The binder covered a patch of N-acetylmuramoyl-L-alanine amidase from Clostridium, possibly a single domain of the enzyme, where helices, strands and loops presented a mix of hydrophobic side chains and lysines. The starting design was an 87-residue minibinder that met this surface with a long loop, several strands and a helix. All structures and binding outcomes here were computed, not measured.

Target: MKYGIDAMMNCLEEELTLSHYVKEYMINRINELGHIAVNCEVGKSKNLGESLYNKVKIANNARVDLFFSIKISLAKTSSVVLYTKGDAAKTMAEDIIKSLDELKFSSGNIVSDSKLYLIKNIKAEVLLAEIEINDADEEILKQISEKILKIIVI

Starting binder: GIEVLLSPVGSPKRSPELRQVAHYPDDPPEEKDQDAKDFINLVMEEEGENAELEIDVLEDGEWSSFKSTDREEIEDKLRELGVILEQ

Co-folded model of the target and the binder:
């Protein structure tokens, strides 16, 4: 399969660094597993709309099968919210929540009826993950990444 | 047609990928109006009444933006763009 992998924009540099770590880890692992990972993160743009537009162009021009974007945030508890487009992405989101329970996540939610720009404009299945954690060490980030990869790379 | 994206500026709580509403020319008018107003209310509730909002417009392949911390200016711009209703 071909995957579009992205890290969400974030004004907090510490959180952006965590999101970048997960994105790069997943890209490398997808390639090691014999699949294709396309980096969909964009550089500096005129405005927020253009940035989202450029992510859509990368994913759609590459004809990815699944677009996955991650945001890692620091919070008092561990939680996940998954925004989905498509039946496969929704099933993956359900399975990811179950898989993250093993890492003691306190809550998980799925949003499947979003009017988000990426959801409306990317042709592929879409999975956007907002993940909150209370301790940002490398081992936790790797564990989260592997739990997600186990579900999205079959 | 004219595509319009409404988002908060510099919000630490959510990324622009997760905190915006997009509007398209063929969207139902009452639904566009309600969605934009609900989104502005949500941002003001979460970020405060002085939260900065950004309106990004894609027209004829070109992006432009309008930013303001003044809700009335944001709503006036959205009204001009046909996103919220005149009444």
């Amino acid at each position: 399969m071909k995957y579009g992998i992205d890290a969400m924009m974030n004004c907090l540099e510490e959180e952006l660094t965590l999101s970048h770590y997960v994105k790069e880890y997943m890209i490398n692992r997808i390639n090691e597993l014999g699949h294709i990972a396309v980096n969909c993160e964009v550089g500096k743009s005129k405005n927020l709309g253009e940035s989202l537009y450029n992510k859509v162009k990368i994913a759609n021009n590459a004809r990815v099968d699944l677009f996955f974007s991650i945001k890692i945030s620091l919070a008092k508890t561990s939680s996940v919210v998954l925004y989905t487009k498509g039946d496969a992405a929704k099933t993956m989101a359900e399975d990811i929540i179950k898989s993250l329970d093993e890492l003691k996540f306190s809550s998980g939610n799925i949003v499947s009826d979003s009017k988000l720009y990426l959801i409306k404009n990317i042709k592929a299945e879409v999975l956007l993950a907002e993940i909150e954690i209370n301790d940002a060490d490398e081992e936790i980030l790797k564990q989260i990444s592997e739990k997600i990869l186990k579900i999205i790379v079959i | 047609g004219i595509e319009v994206l409404l988002s908060p500026v510099g919000s630490p709580k959510r990324s622009p990928e997760l905190r915006q509403v997009a509007h398209y020319p063929d969207d139902p008018p009452e639904e566009k109006d309600q969605d934009a107003k609900d989104f502005i209310n949500l941002v003001m509730e979460e970020e405060g009444e002085n939260a900065e909002l950004e309106i990004d417009v894609l027209e004829d392949g070109e992006w432009s933006s309008f930013k303001s911390t003044d809700r009335e200016e944001i709503e006036d711009k959205l009204r001009e763009l046909g996103v919220i209703l005149e009444q």

Edits always refer to binder residues, and each round was compared with the parent, the best design up to that point.

Round 1 tried S11A+L18I+E31H+W63F. S11 had grazed target C11, loop residue L18 had nestled among target M8, Y83, L128 and E130, helix residue E31 had formed a salt bridge with target K115, and strand residue W63 had covered target G49, E50 and Y53. The variant scored far below the parent and was dropped. It could not be placed reliably on the target. Altering two hydrophobic contacts and removing a charge pair could each have hurt, but the effects were inseparable.

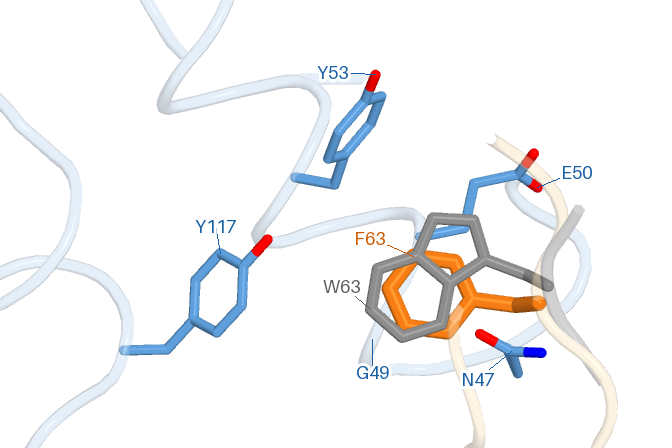
W63F overlaid on the parent's pose near target G49, E50 and Y53, with the old side chain gray, the new one orange and target residues blue. These views use one predicted model apiece and draw its polar contacts as dashes; a bond that most other predictions lack is treated as absent in the text.

Round 2 reversed a loop charge with K13E, where the backbone had hydrogen-bonded to target K71. The variant scored level with the parent and was not kept. That bond survived, as suits a contact made by the main chain, while a few others shifted with no net effect.

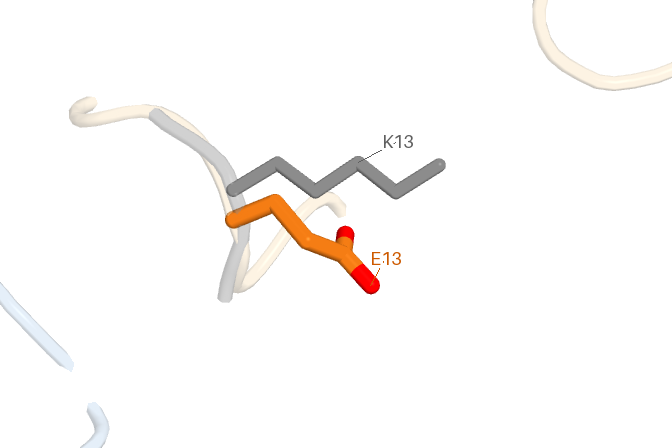
K13E, with no target residue near enough to draw.

In round 3, S64T added a methyl group to a strand residue that had only brushed target N47. Predicted binding was essentially unchanged, and the parent stayed. Threonine was just as peripheral, and losing the hydrogen bond from binder R14 to target Y83 carried no evident cost.

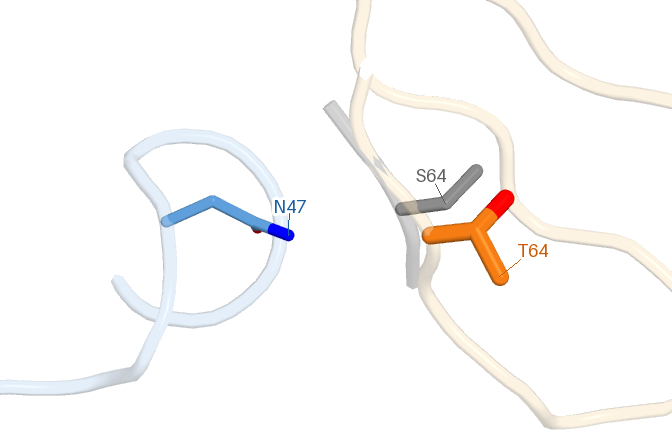
S64T beside target N47.

Round 4 combined E3Q+S15N+Q20N+K37I. E3, on the first strand, had skimmed target Y117. In the long loop, S15 had touched target M8 and hydrogen-bonded to the M9 backbone, while Q20 had rested against target L52 and L116 and bonded to the Y117 backbone. K37, on the helix, had no lasting contact. The set was predicted to stabilize the complex and became the parent.

Q3 now hydrogen-bonded to target Y117, and N15 kept the serine's contacts while reaching target K71. N20 gave up L52 but held the rest, and I37 stayed out of contact. Binder A22 gained backbone hydrogen bonds to target K115 and K120, and binder S65 bonded to target N47, although K13, R14 and P16 each lost a contact. The shorter amide at 20 may have let the neighboring backbone settle closer, but no edit could be credited individually.

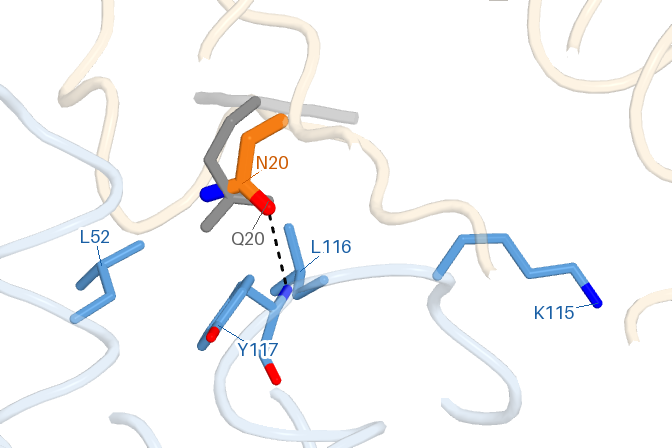
Q20N among target L52, K115, L116 and Y117.

Round 5 tried Q3F+L5I+E17I+E54R. Q3 had bonded to target Y117, L5 had leaned on target L48 and Y117, and E54 had grazed target N47 and L48. Loop residue E17 had lain against target M8, M9 and L52, bonded to the M9 backbone and paired with K55, despite the like charge of nearby D6. This variant was predicted to bind far worse and was discarded. F3 lost touch with the target, I5 lost L48, and R54 remained marginal. I17 kept the packing but neither polar link. Relieving the repulsion from D6 apparently did not offset the combined losses.

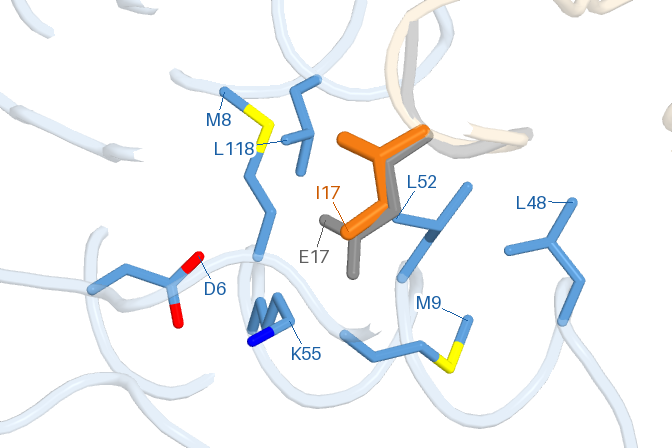
E17I surrounded by target D6, M8, M9, L52 and K55.

Round 6 made N20W, replacing the asparagine that touched target L116 and bonded to the Y117 backbone. The edit was predicted to destabilize the complex severely and was rejected. Tryptophan lay against Y117 without that hydrogen bond. Binder A22 also lost its backbone bond to target K115, and binder W63 lost target Y117, suggesting that the bulky ring pried this region apart.

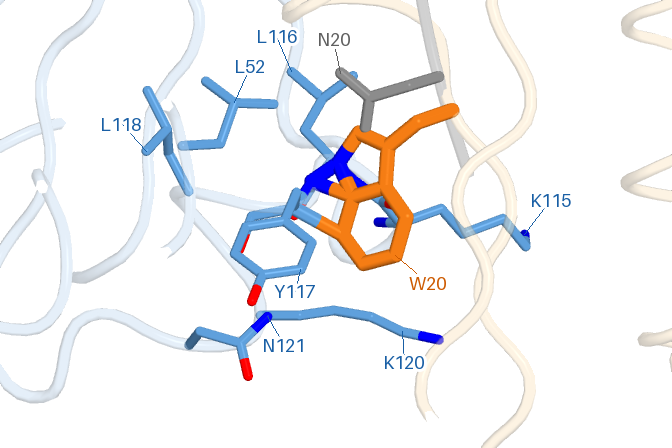
N20W near target K115, L116 and Y117.

In round 7, V21I enlarged a strand residue resting against target K115. It scored about the same as the parent, which was retained. Isoleucine made the same contact, so its extra carbon seemed to add nothing.

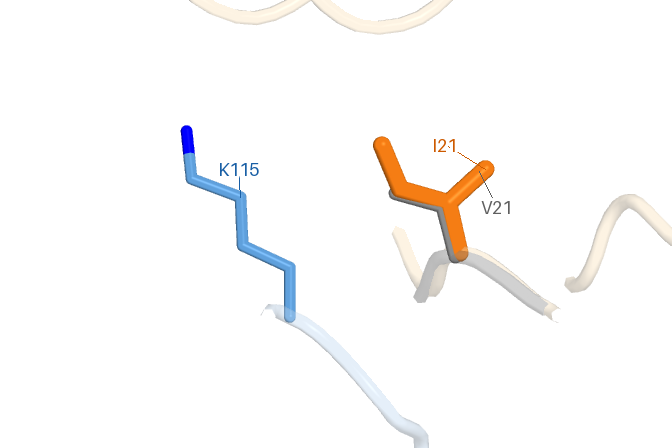
V21I next to target K115.

Round 8 tested W63Y at the tryptophan spanning target G49, E50, Y53 and, in this parent, Y117. The variant fell far below the parent and was set aside. No dependable binding arrangement emerged. Glycine leaves room for a flat ring against a helix, and tyrosine was probably too small to cover this patch. Round 1, which included phenylalanine here, was consistent with that reading.

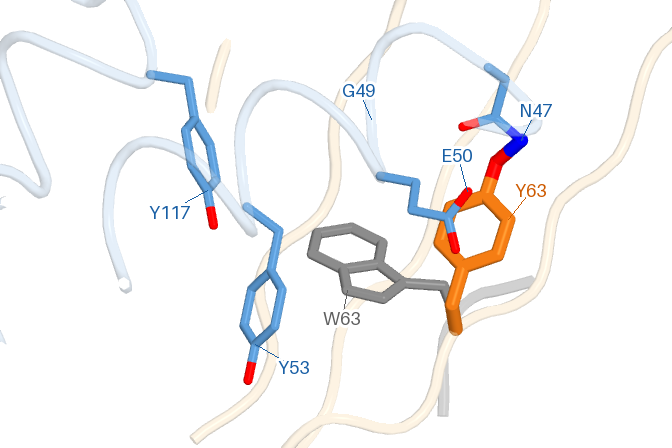
W63Y with target G49, E50, Y53 and Y117.

Round 9 introduced D35S, removing a helix carboxylate that lay against target K115 and formed a salt bridge with it. The complex was predicted to be about as stable as before, and the edit was not adopted. Serine hardly reached the lysine, and binder N20 slipped off target L116. Binder E31 also paired with K115, which may have made the aspartate dispensable.

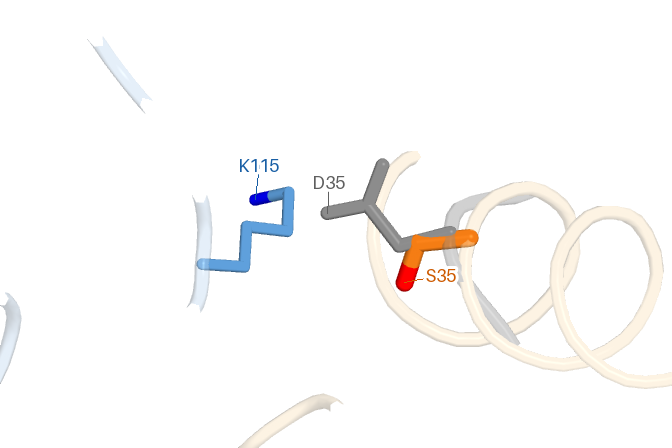
D35S facing target K115.

Round 10 tried L58I at a strand leucine in contact with target Y53. Predicted binding was much worse, so leucine stayed. Isoleucine touched target G49 and Y117 as well as Y53, but binder W63 lost those same added partners and binder S65 lost its bond to target N47. Branching closer to the backbone probably displaced the tryptophan, a poor trade for the new contacts.

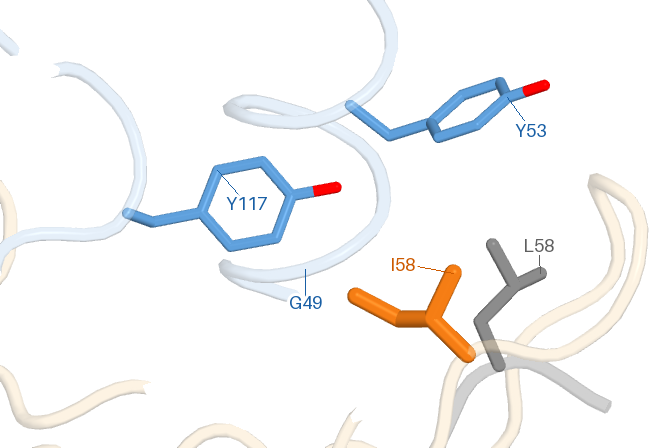
L58I among target G49, Y53 and Y117.

In round 11, Y24E replaced a loop tyrosine that had lain along target K120 and hydrogen-bonded to N121. The variant scored above the parent and took its place. Glutamate kept the bond to N121 and gave up the packing. A negative charge plausibly suited this lysine-bearing region, although E24 showed no salt bridge.

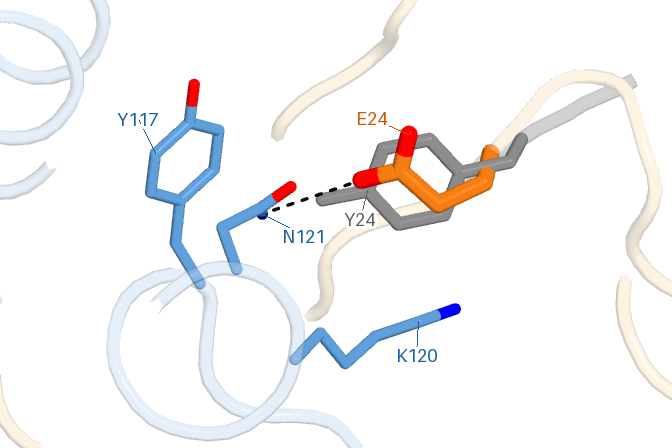
Y24E near target Y117, K120 and N121.

Round 12 made H23F at a strand position that only skirted target K120. It was predicted to bind better and was carried forward. Phenylalanine touched K120 just as lightly, so the contacts did not explain the gain.

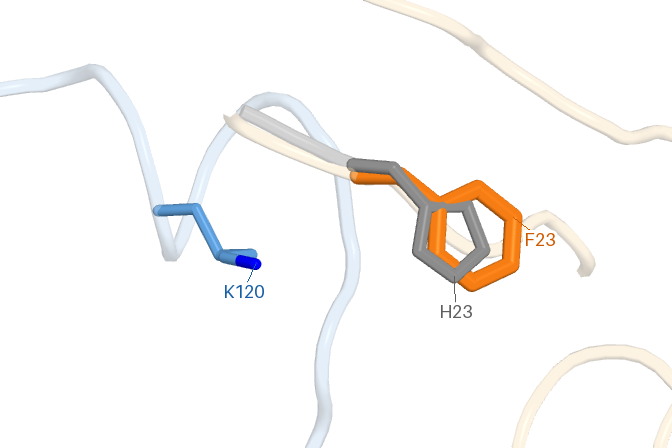
H23F beside target K120.

Round 13 revisited S64T on the newer parent, where the serine still brushed target N47. The variant scored alongside the parent and was left behind. As in round 3, threonine remained at the fringe.

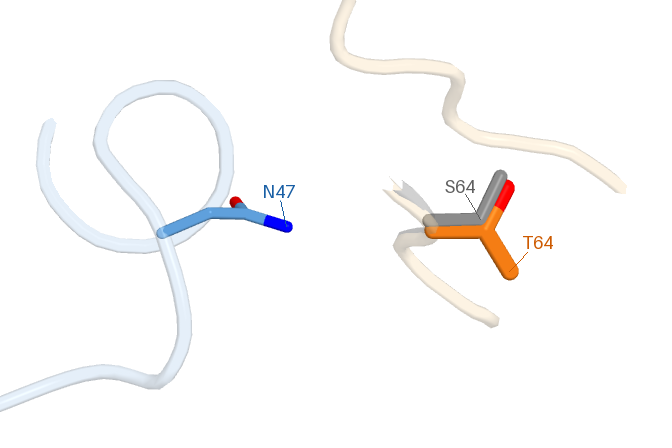
S64T and target N47 in the newer parent.

Round 14 placed a charge on the helix with N41D, at a site without persistent target contact. Predicted stability hardly moved, and the parent stood. Aspartate found no partner on the target either.

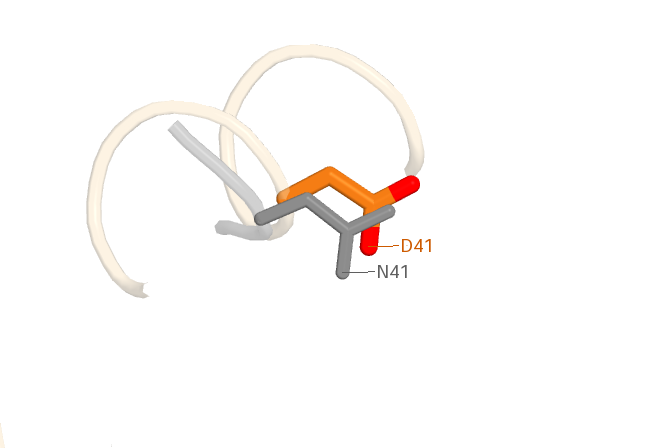
N41D, with no target residue within drawing range.

In round 15, G10N gave a side chain to a loop glycine that had not engaged the target. It was predicted to bind neither better nor worse and was not taken up. Asparagine also stayed clear, and the loop apparently tolerated losing glycine's flexibility.

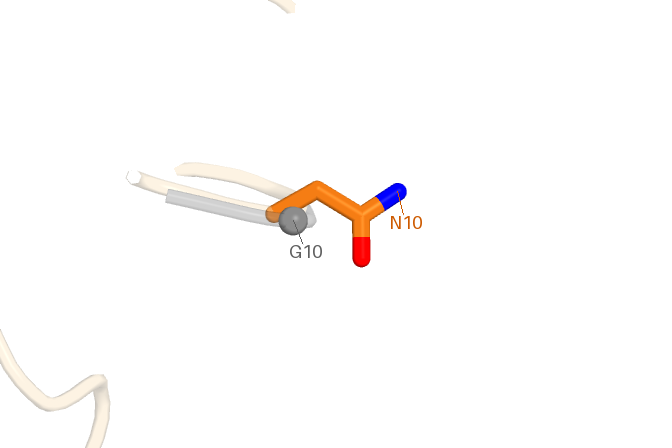
G10N, shown without target residues because none lay close.

Round 16 tried P8V on the first strand, where proline had no regular target contact. The variant roughly tied with the parent, which remained. Valine generally suits strands, but it added no interaction with the target.

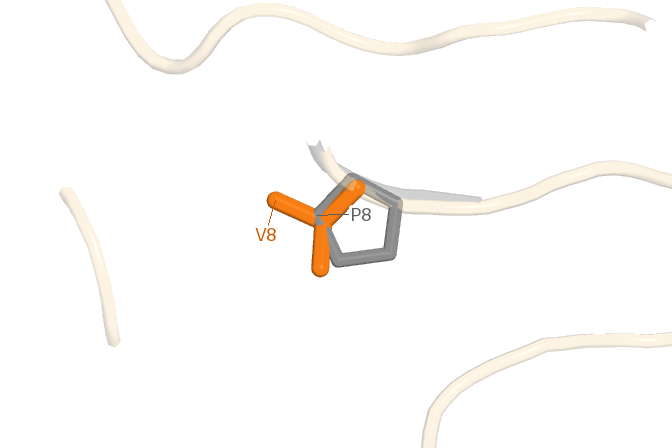
P8V, too far from the target for any of its residues to appear.

The best design was the round 12 variant, carrying E3Q+S15N+Q20N+H23F+Y24E+K37I. It scored far above the start, and its interface was predicted with confidence.

Final binder: GIQVLLSPVGSPKRNPELRNVAFEPDDPPEEKDQDAIDFINLVMEEEGENAELEIDVLEDGEWSSFKSTDREEIEDKLRELGVILEQ

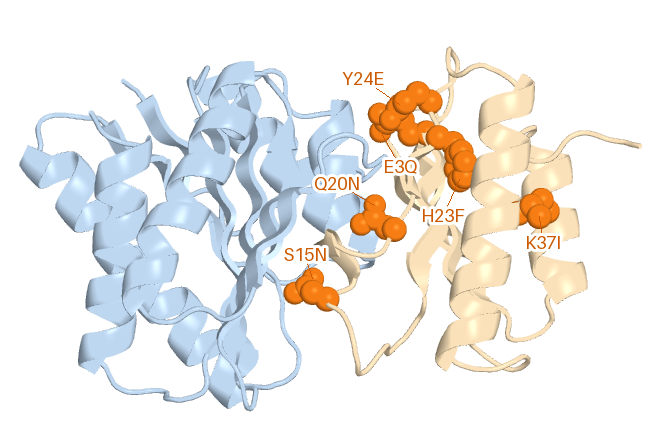
The final complex, with the target pale blue, the binder pale orange and side chains that differ from the start as orange spheres.

Overall, the predictions favored tryptophan at binder position 63 over target G49, E50, Y53 and Y117, with leucine beside it at 58. They favored a compact amide at 20, bonding to the target Y117 backbone, along with the A22 backbone bonds to target K115 and K120. Binder L5 and L18 supplied hydrophobic packing, and Q3, N15 and E17 supplied polar links, though these were only tested in combinations. Binder D56, never edited, bonded to the target G49 backbone.

The target's lysines were matched by binder acids: K55 by E17, K115 by E31 and the replaceable D35, and K120 by D27. Glutamate at 24 was preferred, as was phenylalanine at 23, for less clear reasons. Edits at 8, 10, 13, 21, 41 and 64 made little difference. The changes to avoid, by these predictions, were a smaller ring at 63, a bulky ring at 20 and isoleucine at 58.